# Reading the interface between a minibinder and the Pik-1 HMA domain

Target, the HMA domain of the rice disease resistance protein Pik-1: MQKIVFKIPMVDDKSRTKAMSLVASTVGVHSVAIAGDLRDEVVVVGDGIDSINLVSALRKKVGHAELLQV

Starting binder, 92 residues: KKKIKKLIKMSKKLIKQIDNAEKVDKKKFLDELVKFTPALASAAKENPDIDPSAFDFTFPVNVDELFKNPELMAENRKRLKDVKDYLEKVLN

Backbone model:
């Protein structure tokens, strides 16, 4: 079971929905949480997730994503 | 105030779907959950009366697994109800 944490800057509601949709549709994802003091961290739990590919896809979709923990 | 009322309505719909799991449209449930979570986070950021540490923003995305497991359904129902009850207090 993997736990991956991304930091995604606070943008509009549409950008957050796009990020959540991308994560939710990624193969291997079981759950997603929003965390952090600024509610800009996304915690992803699952199996067989390609974290590098996911961060690259998030950057294309929302402009910036930082991989904090793998 | 409108965003909080909308979030309460969304949480009620999600809870009702868990309570009617035999009739649930899993794709619709996931679509609504994907909209609910970021809207809740946005409202917590924008509204100083909302303490984001007051509730857990964790939501399952494997809907098939959720509706197969009564313990997961109960856990997630409680999470949604706690959010709803908290938001109702904020609205008052």

The site on the target comprised a helix bearing Asp13, Arg16, Thr17, Met20, Ser21, Ala24 and Ser25, a strand running from His30 to Ile34, and loop residues including Val11, Asp12, Val29 and Arg39. All structures and binding outcomes here were predictions, and none was checked by experiment.

Each variant was made from, and compared with, the best design so far, called the reference. The first reference was the starting binder, which could not be placed reliably on the target.

## The binder's second helix and its strand

Next to the reference, the V34H, F59V variant was predicted to bind worse. It put a more polar ring in the binder's second helix and removed an aromatic ring from its strand. Neither design had a dependable pose, so contacts could not explain the loss.

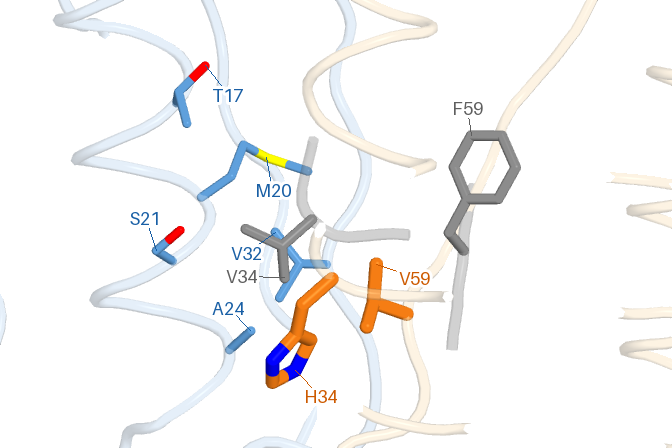
V34H and F59V near target Thr17, Met20, Ser21, Ala24 and Val32, with old side chains in gray, new ones in orange and target residues in blue. Throughout, dashed lines are the polar contacts of just the one model drawn; a bond that most other predictions lack is treated as absent in the text.

A44E with P60Q seemed to help predicted binding, and this variant became the reference. A credible pose emerged, in which binder Glu44 formed a salt bridge with target Arg39 and binder Gln60 hydrogen-bonded to the backbone of target His30. Neither old side chain could have made such a bond, but the two changes could not be credited separately.

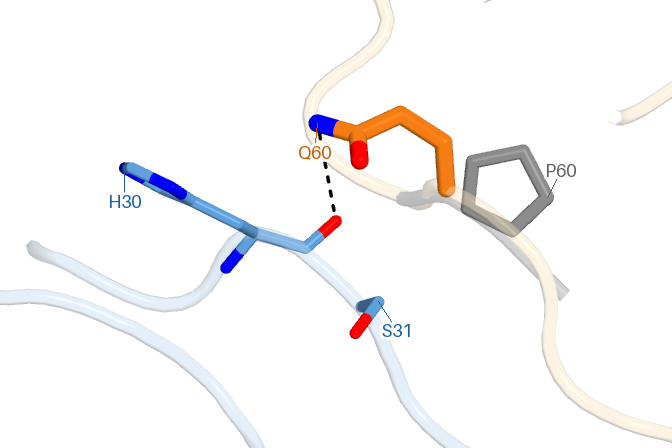
P60Q beside target His30 and Ser31.

The T37I, T58K variant was judged better in modelled binding and was carried forward. Binder Thr37 had rested against target Met20 and Ile34, whereas Ile37 touched the latter, a nonpolar neighbor that plausibly suited it. Binder Lys58 kept threonine's contact with target Ala33 and also reached Ser31. The gain came despite the loss of binder Gln60's hydrogen bond.

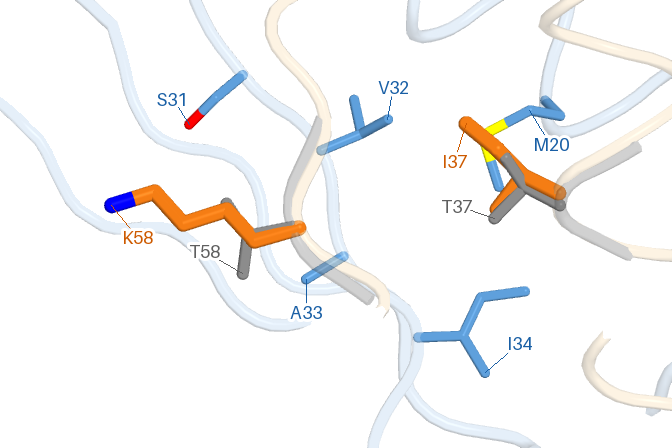
T58K and T37I with target Met20 and Ser31 through Ile34.

In the L30Y, V61L variant, the predicted interaction was slightly weakened. Binder Leu30 had grazed target Ala24, and Tyr30 hydrogen-bonded to that residue's backbone. Binder Leu61 kept valine's backbone bond to target His30 and its packing on Ala24 and Val32, but lost Ser31. Binder Val34 and Ile37 also traded contacts for target Ala24, which may have offset the new bond.

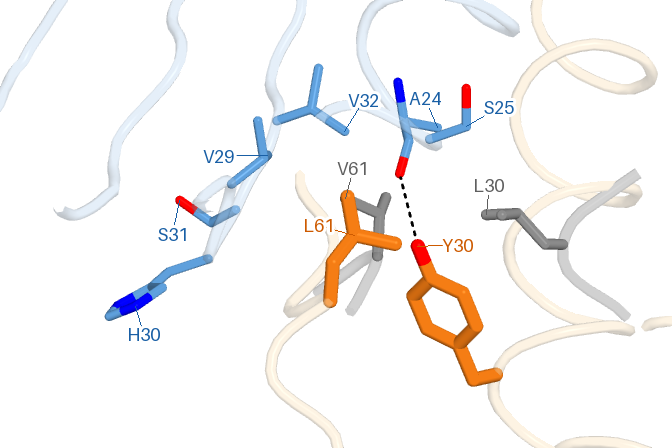
V61L and L30Y with target Ala24, Ser25 and Val29 through Val32.

## Helix against helix

With P38G and S42G, the binder was expected to engage the target more readily, and it became the reference. Binder Pro38 had leaned on target Arg16 and Met20, while Gly38 hydrogen-bonded to that arginine through its backbone. Binder position 42 only brushed target Asp13 and Arg16, before and after. Removing side chains may have let the helices approach more closely.

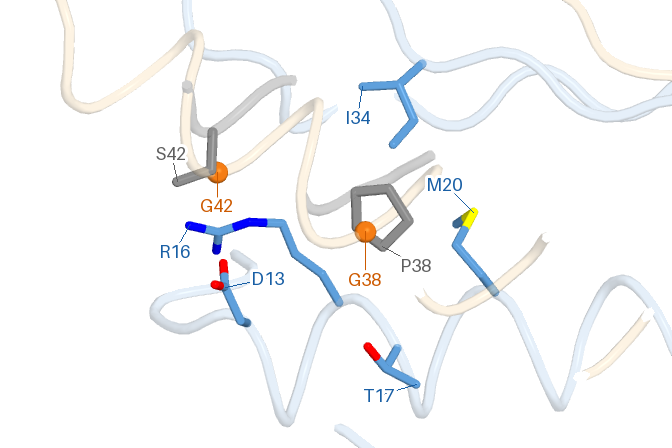
P38G and S42G with target Asp13, Arg16, Thr17, Met20 and Ile34.

Compared with the reference, the G42D, V61N variant was predicted to bind far worse, and it had no reliable pose. Binder Val61 had packed against target Ala24, Ser31 and Val32, a largely nonpolar patch that probably suited asparagine poorly. Binder Asp42 introduced a negative charge where glycine had lain near target Asp13. Either change could have been responsible.

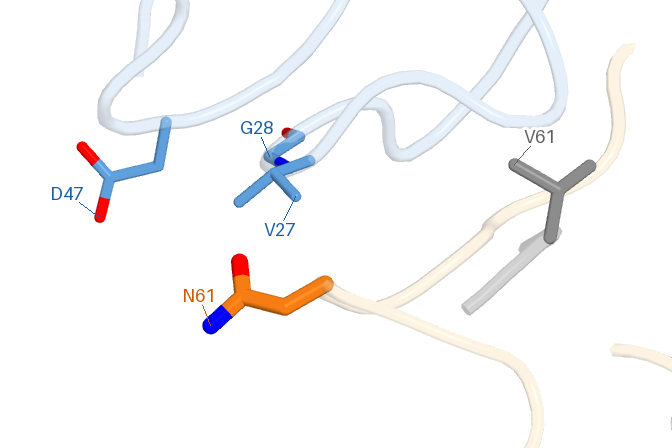
V61N with target Val27, Gly28 and Asp47, the old binder superimposed on the new pose.

I37R with G42D appeared to hurt computed binding severely, again leaving the placement uncertain. Binder Ile37 had by now settled against target Met20 and Ile34, an unwelcoming surface for a charged arginine. Because both large losses shared G42D, repulsion from target Asp13 was a reasonable suspicion, although that change was never tested alone.

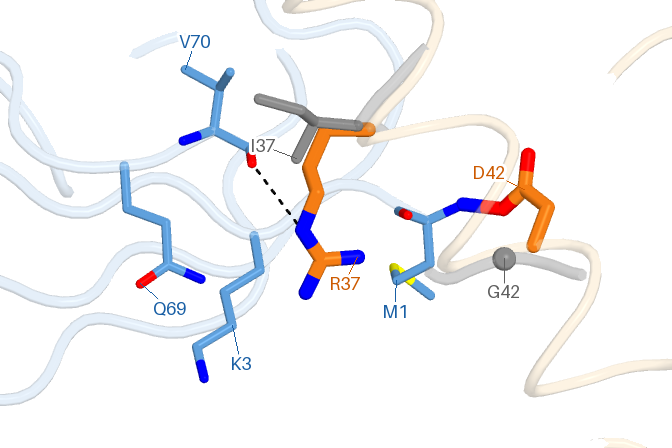
I37R and G42D with target Met1, Lys3, Gln69 and Val70, the old binder superimposed on the new pose.

The G38A, Q60P variant was judged about equivalent in predicted binding, and the reference stayed. Binder Ala38 exchanged glycine's backbone bond for packing on target Arg16 and Thr17. Binder Pro60, like glutamine, scarcely met target His30 and Ser31. Apparently neither Gly38 nor Gln60 was indispensable to this binder.

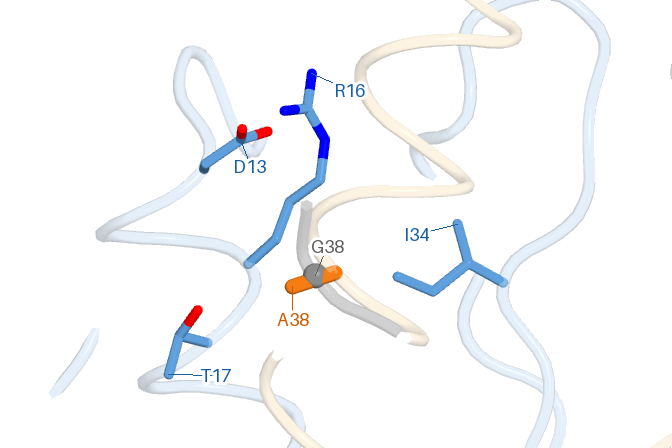
G38A with target Asp13, Arg16, Thr17 and Ile34.

In the I37Y, K45V variant, the modelled interaction was weakened. Binder Val45 packed against target Val11 and Arg16, where lysine had only skimmed target Met10 and Leu38. Binder Tyr37, however, gave up isoleucine's hold on target Met20 and Ile34 and found no lasting partner. Its ring may have been too bulky for that spot.

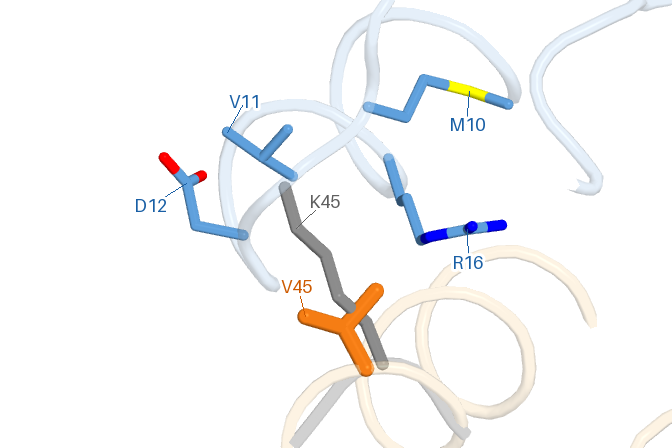
K45V with target Met10, Val11, Asp12 and Arg16, the old binder superimposed on the new pose.

## The target's loops and strand edge

Carrying E44M and K58S, the binder was predicted to bind much as before, and the changes were not kept. Binder Met44 still lay against target Arg39, without the salt bridge, and binder position 58 moved from target Ser31 to Ala33. Binder Lys45 and Pro52 gained contact with target Arg39, perhaps compensating for the missing charge pair.

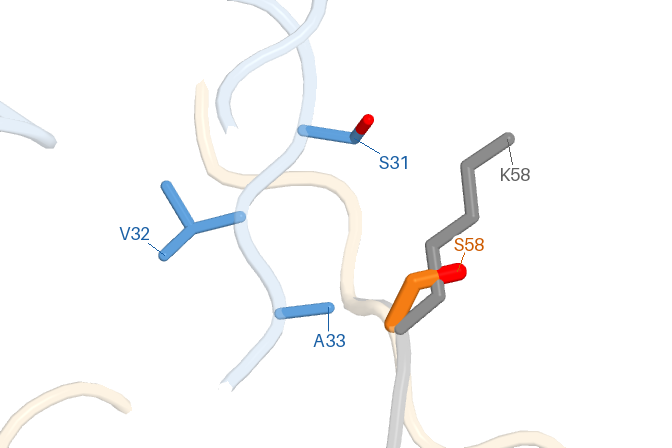
K58S beside target Ser31, Val32 and Ala33.

Next to the reference, the F59I, N62V variant was expected to bind far worse. Binder Ile59 retained phenylalanine's backbone hydrogen bond to target Val32. Binder Val62 packed against target Val29 and His30 but lacked asparagine's backbone bond to His30. Such bonds join neighboring strands, so the end of the pairing may have loosened.

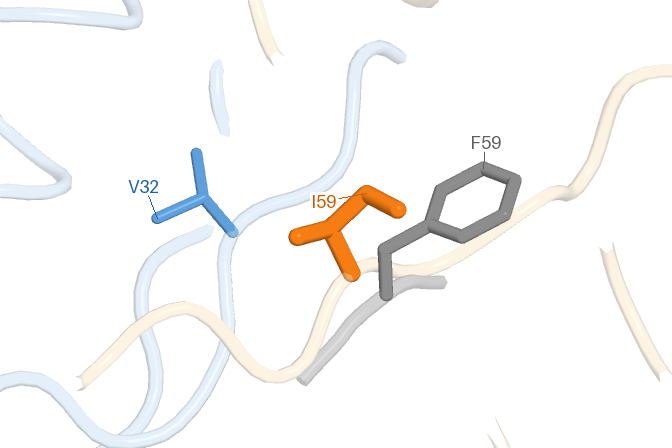
F59I beside target Val32.

K45F with F59I seemed to hurt predicted binding slightly. Binder Phe45 replaced lysine's glancing contacts with packing on target Val11, Asp12 and Arg16, while the binder's helix lost contacts with target Met20 and Ile34. Binder Ile59 again kept its backbone bond. The milder loss suggested that N62V had done much of the previous damage, unless K45F masked a cost of F59I here.

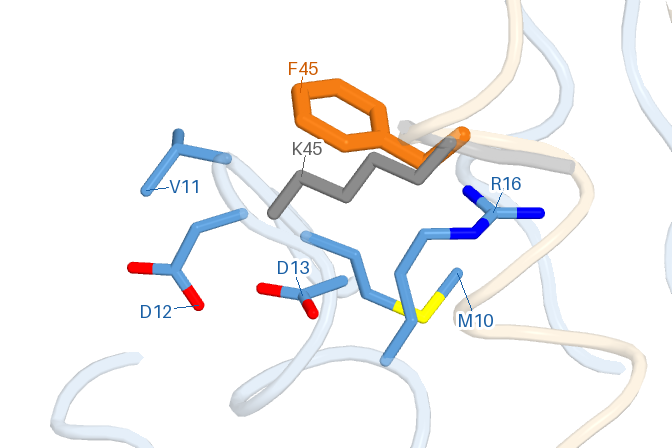
K45F with target Met10 through Asp13 and Arg16, the old binder superimposed on the new pose.

The E44K, N62Q variant was judged far worse in computed binding and could not be placed with confidence. Binder Glu44 had paired with target Arg39, which lysine would be expected to repel. Binder Asn62 had bonded to the backbone of target His30, and the longer glutamine may have disturbed that arrangement. Their shares of the loss remained unknown.

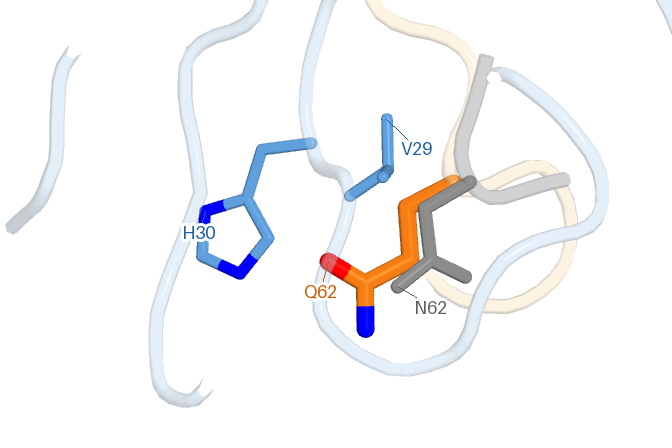
N62Q beside target Val29 and His30.

## The ends of the target helix

In the L30K variant, the predicted interaction was greatly strengthened, and this single change was carried forward. Binder Leu30 had packed against target Ala24, whereas Lys30 only grazed Ala24 and Ser25. Binder Val34 gained both of those target residues and binder Ile37 gained Ala24, as the helix shed contacts with target Met20 and Ile34. The same shift had accompanied the slight loss with K45F and F59I, so contacts alone did not explain the gain.

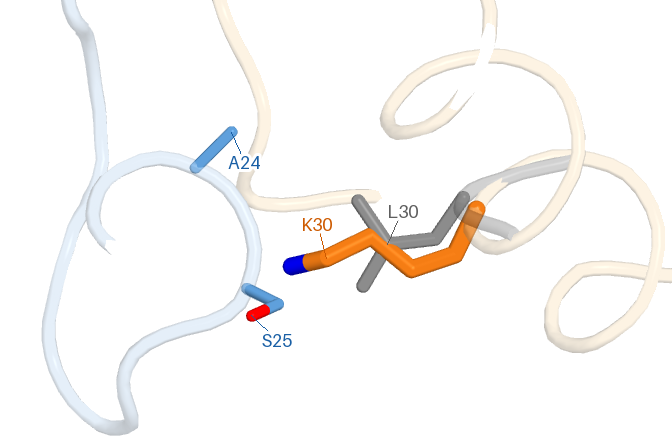
L30K with target Ala24 and Ser25, the old binder superimposed on the new pose.

With K45E and K58D, the binder was predicted to engage less readily. Binder Lys45 now lay against target Val11, Asp12, Asp13 and Arg16. Glutamate kept these neighbors, presumably at the price of repulsion from the aspartates. Binder position 58 stayed on target Ala33, but binder Asn62 lost its backbone bond to target His30.

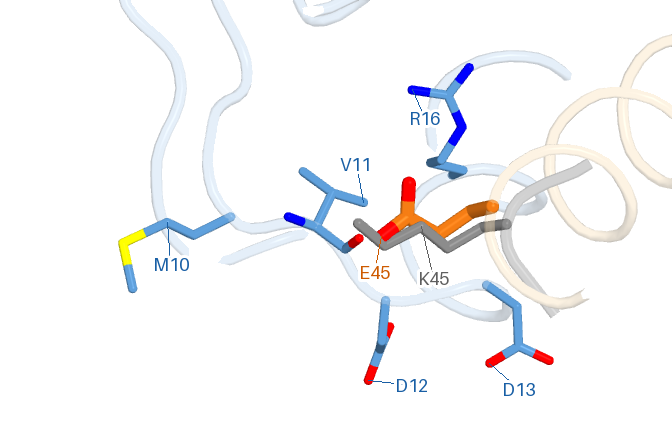
K45E with target Met10 through Asp13 and Arg16.

## The whole interface

The best design was the L30K variant, which also carried T37I, P38G, S42G, A44E, T58K and P60Q. It had a confidently modelled interface and was predicted to bind far better than the start.

Its sequence: KKKIKKLIKMSKKLIKQIDNAEKVDKKKFKDELVKFIGALAGAEKENPDIDPSAFDFKFQVNVDELFKNPELMAENRKRLKDVKDYLEKVLN

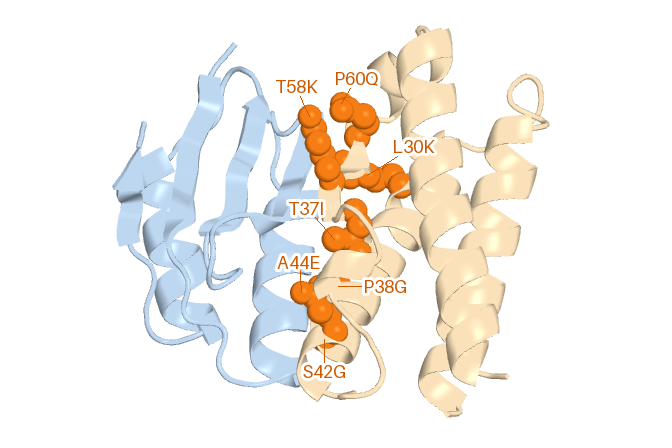
The final complex, with the target in pale blue, the binder in pale orange and side chains that differ from the start as orange spheres.

The predictions favored a binder that paired with the target's strand while laying a helix along the target's helix. Binder Phe57 and Phe59 made backbone bonds to target Ile34 and Val32 respectively, and binder Val61 and Asn62 did so to target His30. Every variant that replaced binder Phe59, Val61 or Asn62 fared worse, though always with a second change present.

On the binder's helix, the predictions favored compact nonpolar side chains at 34 and 37, facing the surface around target Met20 and Ala24, and small residues at 38, 41 and 42. Lysine was preferred to leucine at binder position 30, the only preference tested in isolation. Binder Glu44 complemented target Arg16 and Arg39, although a variant with methionine there was tolerated, and binder Lys45 suited target Asp12 and Asp13.

The predictions disfavored variants with arginine or tyrosine at binder position 37, and those that set like charges together: an acid at binder position 42 or 45, or a lysine at 44.